Client: Which surface of my target, a SnoaL-like domain-containing protein from Pseudomonadota, does this nanobody cover?
Target: MENKEILRRALTSLFEDYRGRDSEFMNYFSPDYHQWANGQDTDLGGLIEHFDKLQEIRPDRKIEFIDIVSDGDIVFDQHVVTATLSETKKIQVDVFAKWIIRNGLIVRCEELTRHRDQGPE
Starting nanobody: QVKLEESGGGLVQAGGSLRLSCAASGRTSSIIMSGWFRQTPGKERELVAAILVDTGATHYADSVKGRFTISRDNAKSTVYLQMNSLKPEDTAVYYCAARSRETVEAYWGPGTQVTVSS

Backbone model:
């Protein structure tokens, strides 16, 4: 399976199909997973905690991949996550990320995110 | 295809130790990662510990760090969980899991009960 497809399946599973099962992380993530996001470092435990909380407070989520490109172990992607809070309220986050994927497992992520404004326009 | 079978569960006093074993059979050379999960009634399974086959890199849940150790004997295709300083909160069914390079979904054992009495 290509690394781009591994990333697409992993993120789709976590954002759209997450059911509070820690086993989803064993399918895609290495035990030594490390993430840097917006100046904050975390590991596999922190990733699990994040998605457990996200499922509790924002269960209706969609992910849209804008671009995914890869070269060897390195994958870069751009995607948008949309969480629907009500019929008239959504939260959207732009994500640009670098991933390292080895032996079919995601080992590292470095990402920058931007919450879209809900301005009057 | 991989088949997993746990052993070593049982009843132990708080502060005691147990060693769980998980024997793998079938296409065991395809295994890239092994792990232990536990489940109490009414809750989802939680990850306890995981080990990467090729590097030996490990991860532990915060609640077990310093008390539990995961290890693997590659020659026997067997994974272990050494559980020390056991607490009543560690009472659960413990499941072995293995991730194969050939499939996305992990393989699971039937589970073994660990009960820690105070």
């Amino acid at each position: 399976m290509e690394n781009k497809e591994i990333l697409r399946r992993a993120l789709t599973s976590l954002f759209e199909d997450y059911r509070g099962r820690d086993s989803e992380f064993m399918n895609y993530f290495s035990p030594d997973y490390h993430q840097w996001a917006n100046g904050q470092d975390t590991d596999l435990g922190g990733l699990i905690e994040h998605f457990d909380k996200l499922q509790e407070i924002r269960p209706d989520r969609k992910i849209e991949f804008i671009d995914i490109v890869s070269d060897g172990d390195i994958v870069f992607d751009q995607h948008v996550v949309t969480a629907t809070l009500s019929e008239t309220k959504k939260i959207q986050v732009d994500v640009f990320a670098k991933w390292i994927i080895r032996n079919g497992l995601i080992v590292r992520c470095e990402e920058l995110t931007r919450h879209r404004d809900q301005g009057p326009e | 295809q991989v088949k997993l079978e746990e052993s070593g569960g049982g009843l132990v006093q708080a502060g005691g130790s147990l060693r769980l074993s998980c024997a793998a059979s079938g296409r065991t050379s395809s295994i890239i990662m092994s792990g232990w999960f536990r489940q109490t009634p009414g809750k989802e399974r939680e990850l306890v510990a995981a080990i990467l086959v090729d590097t030996g890199a490990t991860h532990y849940a915060d609640s077990v760090k310093g008390r539990f150790t995961i290890s693997r004997d590659n020659a026997k295709s067997t994974v272990y969980l050494q559980m020390n300083s056991l607490k009543p909160e560690d009472t659960a069914v413990y499941y072995c899991a293995a991730r194969s390079r050939e499939t996305v979904e992990a393989y699971w054992g039937p589970g073994t009960q660990v009960t820690v009495s105070s």

Consultant: It covers a patch of helices and loops, with a little strand at one edge. The target's M26, N27 and P31 lie under the nanobody's CDRs, while framework residues reach its D22 and S23. Numbering is sequential along each chain, not an antibody scheme. Every structure and outcome here is computed, and none is measured. Each mutant is compared with the parent sequence, meaning the best design up to that point.

Client: What does the nanobody change R99→H do?

Consultant: The mutant is predicted to bind far worse. In CDR3, R99 lies against the target's N27 and hydrogen-bonds to the backbone of N27 and G104. With histidine there is no reliable pose to inspect, but the shorter side chain probably cannot reach those backbone groups. R99 stays.

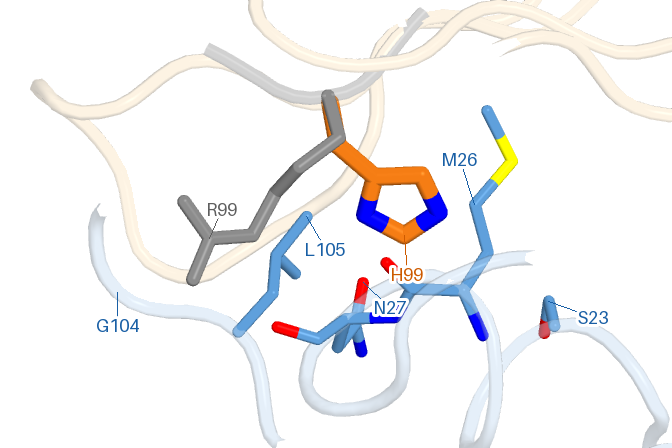
R99→H overlaid on the parent's pose near target N27 and G104, with the old side chain gray, the new one orange and target residues blue. Each close-up shows one of several predicted models, with close polar atoms joined by dashes; the description keeps to bonds found in a majority of the models.

Client: And E105→P, also in CDR3?

Consultant: This ranks better and becomes the parent sequence. Glutamate and proline both only graze the target's N27, so the contacts don't explain the gain. Proline restricts the backbone and may steady the loop, though losing the negative charge could also matter.

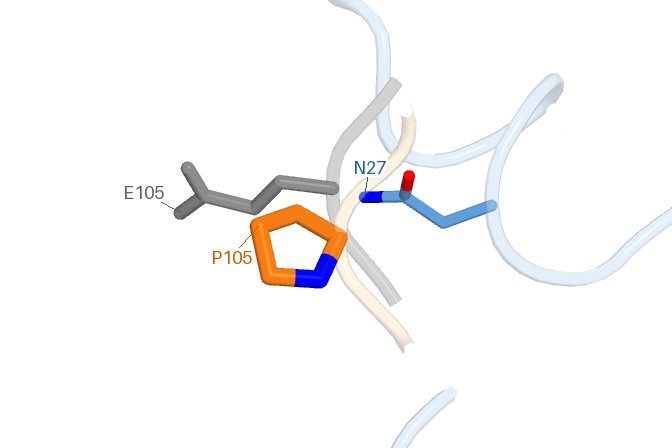
E105→P beside target N27.

Client: What about S34→G in CDR1?

Consultant: Predicted binding is essentially unchanged. Serine makes only marginal contact with the target's M26, as does glycine, so the hydroxyl seems to contribute little. The parent sequence keeps S34.

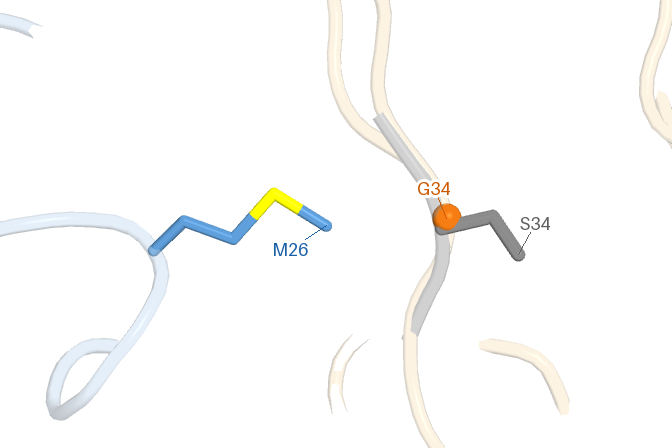
S34→G beside target M26.

Client: How does H59→Q fare in CDR2?

Consultant: The modelled interface deteriorates sharply, so H59 stays. Histidine rests against the target's P31 and L44, and glutamine touches the same residues, which leaves the loss unexplained by contacts alone. A flat, rigid ring may fit these nonpolar side chains better than a flexible amide does.

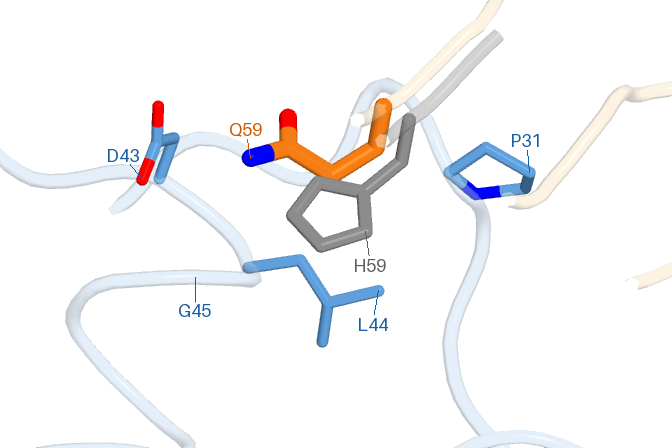
H59→Q with target P31, D43, L44 and G45.

Client: What happens with A97→E in CDR3?

Consultant: It ranks far worse and is dropped. Alanine's methyl group sits against the target's M26, whereas the glutamate mutant has no dependable placement on the target. I infer that a larger, charged side chain is hard to accommodate next to that greasy methionine.

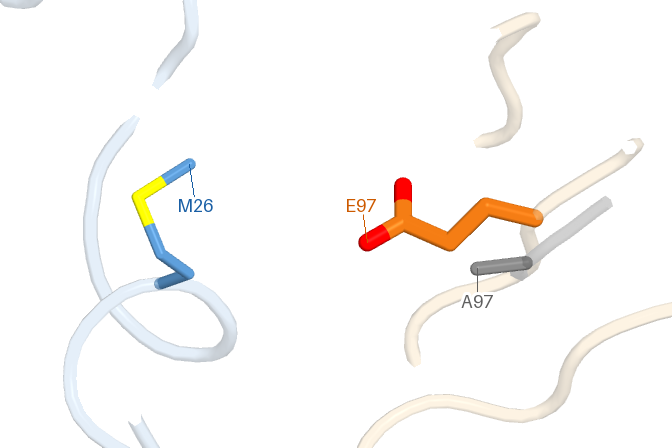
A97→E near target M26.

Client: And M33→N in CDR1?

Consultant: The modelled interface improves, and N33 is carried forward. Methionine packs against the target's M26, P31 and L105. Asparagine keeps that packing and adds hydrogen bonds to the backbone of M26 and F29, which suggests that this nonpolar-looking site has backbone groups available to an amide. The nanobody's D54 also regains a hydrogen bond to target N103 that is present in the starting design.

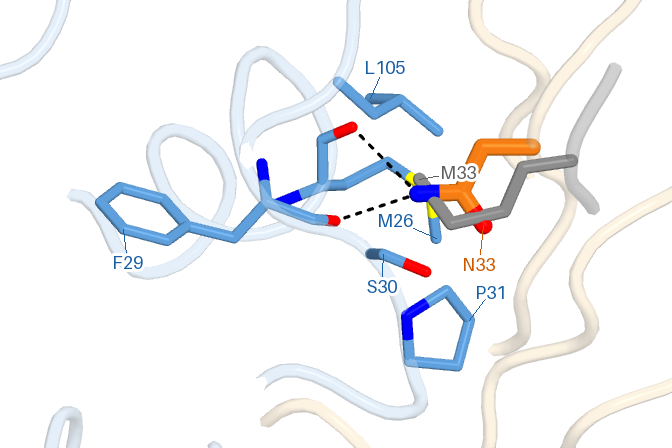
M33→N among target M26, F29, P31 and L105.

Client: What does S34→I do next door?

Consultant: The mutant ranks about level with the parent sequence, which keeps serine. Isoleucine, for all its bulk, still just brushes the target's M26. With glycine also neutral, this side chain appears to have little role in the interface.

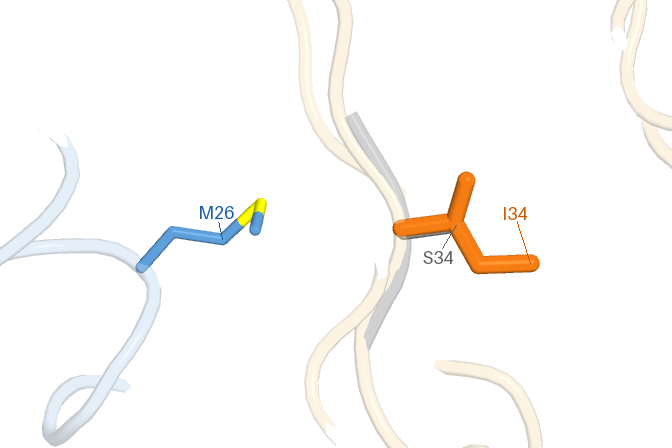
S34→I beside target M26.

Client: What about N33→Q together with R101→N?

Consultant: Predicted binding is stronger, and both changes enter the parent sequence. Q33 keeps the hydrogen bonds to the backbone of the target's M26 and F29 and still leans on M26 and L105, though no longer on P31. Position 101, in CDR3, has no consistent target contact as either arginine or asparagine. The longer amide may reach its partners more comfortably, but the changes come together, so neither can take the credit.

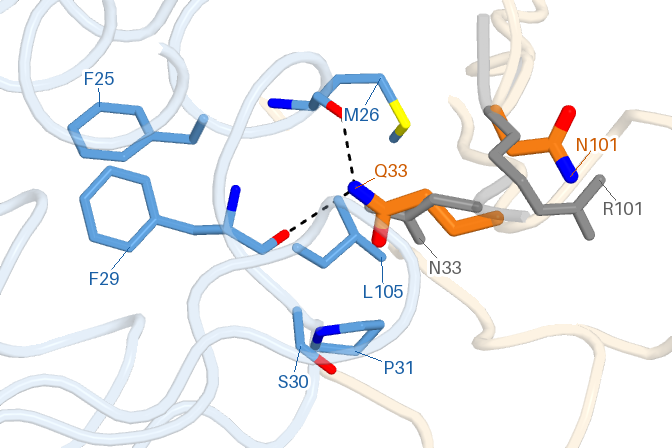
N33→Q and R101→N, with target M26, F29, P31 and L105.

Client: How does V104→N in CDR3 turn out?

Consultant: It is predicted to bind worse, so valine stays. V104 lies against the target's N27 and Y28, while asparagine makes no lasting contact. Elsewhere, the nanobody's Q33 picks up target P31 and its R99 picks up M26, but framework E44 loses target G20. The likely cost is giving up a nonpolar side chain that suits the tyrosine ring.

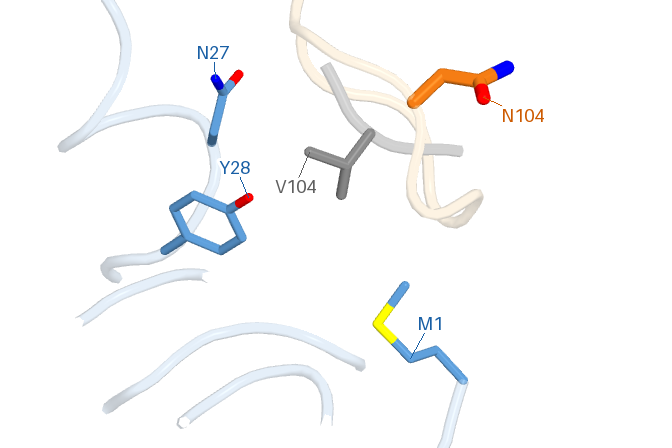
V104→N near target M1, N27 and Y28.

Client: And L52→F in CDR2?

Consultant: Predicted binding is much weaker, and the change is discarded. Leucine sits against the target's P31, but with phenylalanine the prediction settles on no convincing pose. Both are hydrophobic, so the trouble is probably the size and shape of the aromatic ring.

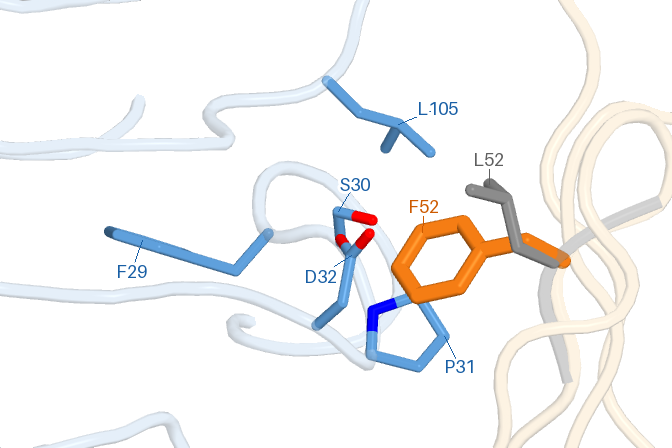
L52→F overlaid on the parent's pose near target S30, P31 and D32.

Client: What comes of pairing Q33→R with I51→L?

Consultant: The pair ranks far worse, and neither change is kept. In the parent sequence, Q33 bonds to the backbone of the target's M26 and F29, while I51 in CDR2 only skims P31. The mutant gives no trustworthy pose. Position 33 has more to lose, but this pair alone cannot assign the blame.

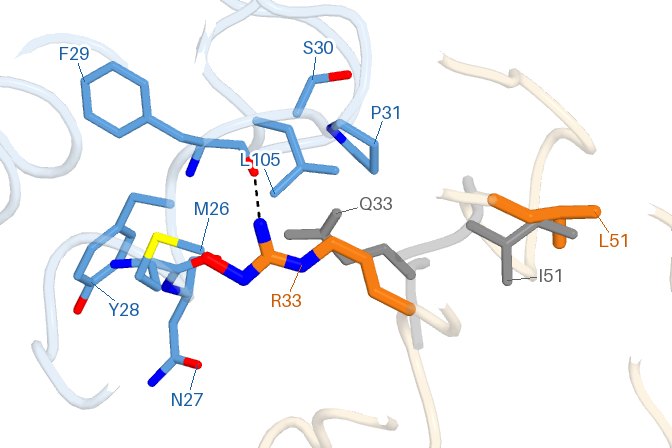
Q33→R and I51→L, with target M26, F29, P31 and L105.

Client: What about A97→W?

Consultant: This mutant is predicted to bind much worse, so alanine remains. A97 now makes only glancing contact with the target's M26, and with tryptophan no clear pose emerges. Since charged glutamate and aromatic tryptophan both fare badly, lack of room is the simplest inference. A residue can contribute little contact and still need to be small.

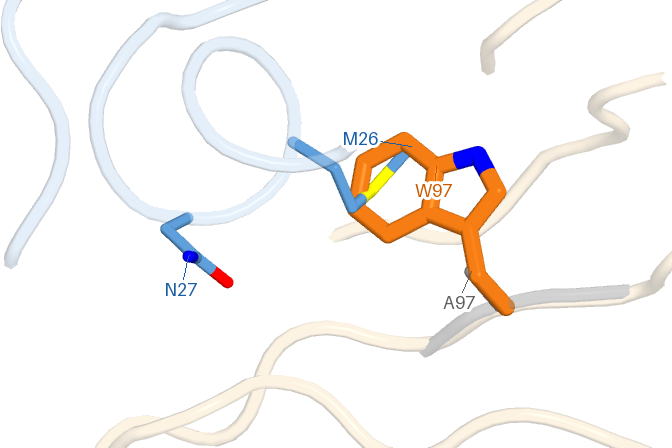
A97→W overlaid on the parent's pose near target M26 and N27.

Client: And Q33→R by itself?

Consultant: Again it ranks far worse, and Q33 stays. Glutamine's backbone hydrogen bonds and its packing against the target's M26 and L105 give way to an uncertain pose. Arginine is thus enough to cause such a loss without I51→L. It can donate hydrogen bonds, but is probably too long and too charged for a site that accepts methionine, asparagine and glutamine.

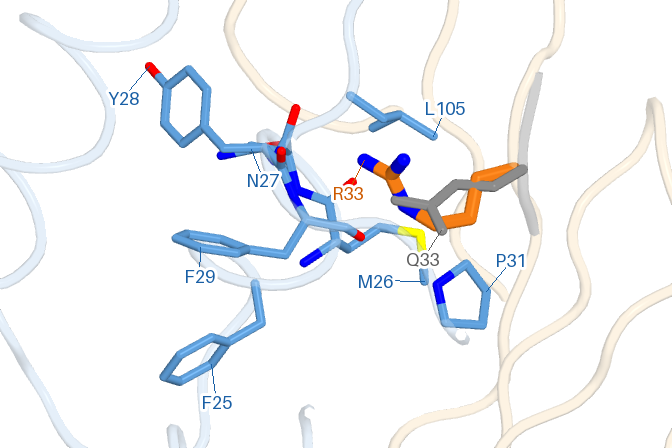
Q33→R overlaid on the parent's pose near target M26, F29 and L105.

Client: What does L52→P do?

Consultant: The modelled interface deteriorates greatly, and leucine is retained. Proline still touches the target's P31, as leucine does, but framework E44 loses its contact with target G20. Proline may cover P31 less well or bend CDR2, shifting how the whole nanobody sits.

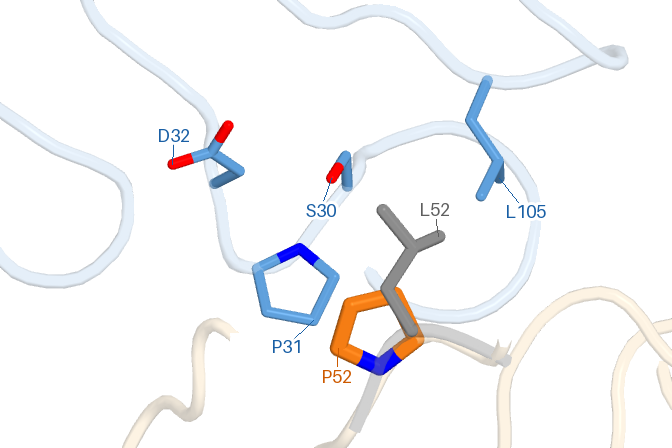
L52→P with target S30, P31, D32 and L105.

Client: And L52→V combined with P105→Q?

Consultant: Predicted binding is far weaker, so both are set aside. V52 still meets the target's P31, and Q105 grazes N27 much as proline does, but the nanobody's V104 loses its packing against N27. Valine may be too short, or CDR3 may loosen without proline. The mutant cannot separate these possibilities.

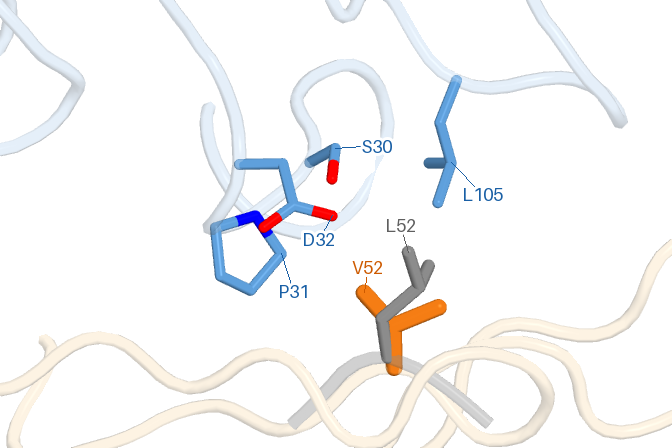
L52→V, from the mutant also carrying P105→Q, near target P31.

Client: What about R99→I?

Consultant: It ranks far worse, leaving R99 in place. Isoleucine packs against the target's M26 and N27, and the nanobody's Q33 gains contact with P31, but arginine's hydrogen bonds to the backbone of N27 and G104 are gone. Taken with the histidine mutant, this suggests that the position needs a long hydrogen-bond donor, and that extra packing is no substitute.

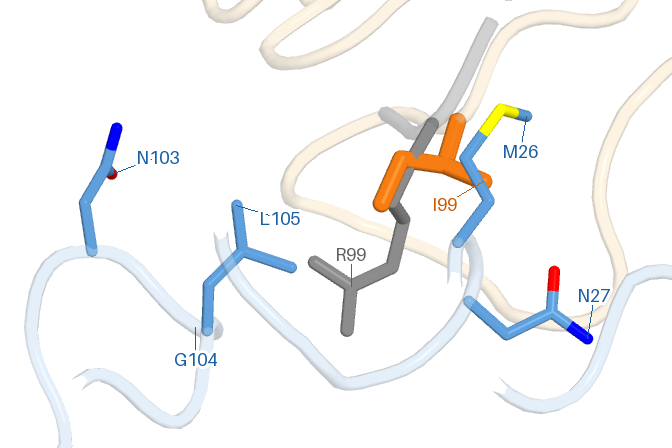
R99→I with target M26, N27, G104 and L105.

Client: Which design comes out best overall?

Consultant: The one carrying M33→Q, R101→N and E105→P. It is predicted to bind far better than the starting nanobody, and its modelled interface is a confident one.
Final nanobody: QVKLEESGGGLVQAGGSLRLSCAASGRTSSIIQSGWFRQTPGKERELVAAILVDTGATHYADSVKGRFTISRDNAKSTVYLQMNSLKPEDTAVYYCAARSNETVPAYWGPGTQVTVSS

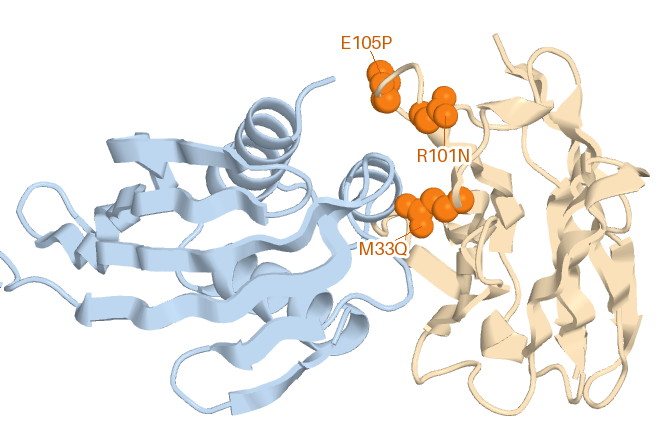
The whole final complex, with the target pale blue, the nanobody pale orange and side chains that differ from the start as orange spheres.

Client: So what does this target want from a binder?

Consultant: The predictions favor hydrogen bonds to its backbone, surrounded by closely fitted packing. On the nanobody, that means a neutral amide at 33, asparagine or glutamine, for the backbone of target M26 and F29, and arginine at 99 for the backbone of N27 and G104. They also favor leucine at 52 and histidine at 59 against target P31, valine at 104 against N27 and Y28, a small residue at 97, and proline over glutamate at 105. Position 34 is tolerant, and the value of N101 alone is unknown.

In the final model, the framework adds F37 against target D22, S23 and M26, W108 against S23, and a salt bridge from E46 to target R21, though no mutant tests these. The predictions argue against arginine at 33, bulk at 97, phenylalanine or proline at 52, glutamine at 59, asparagine at 104, and shortening R99 to histidine or isoleucine.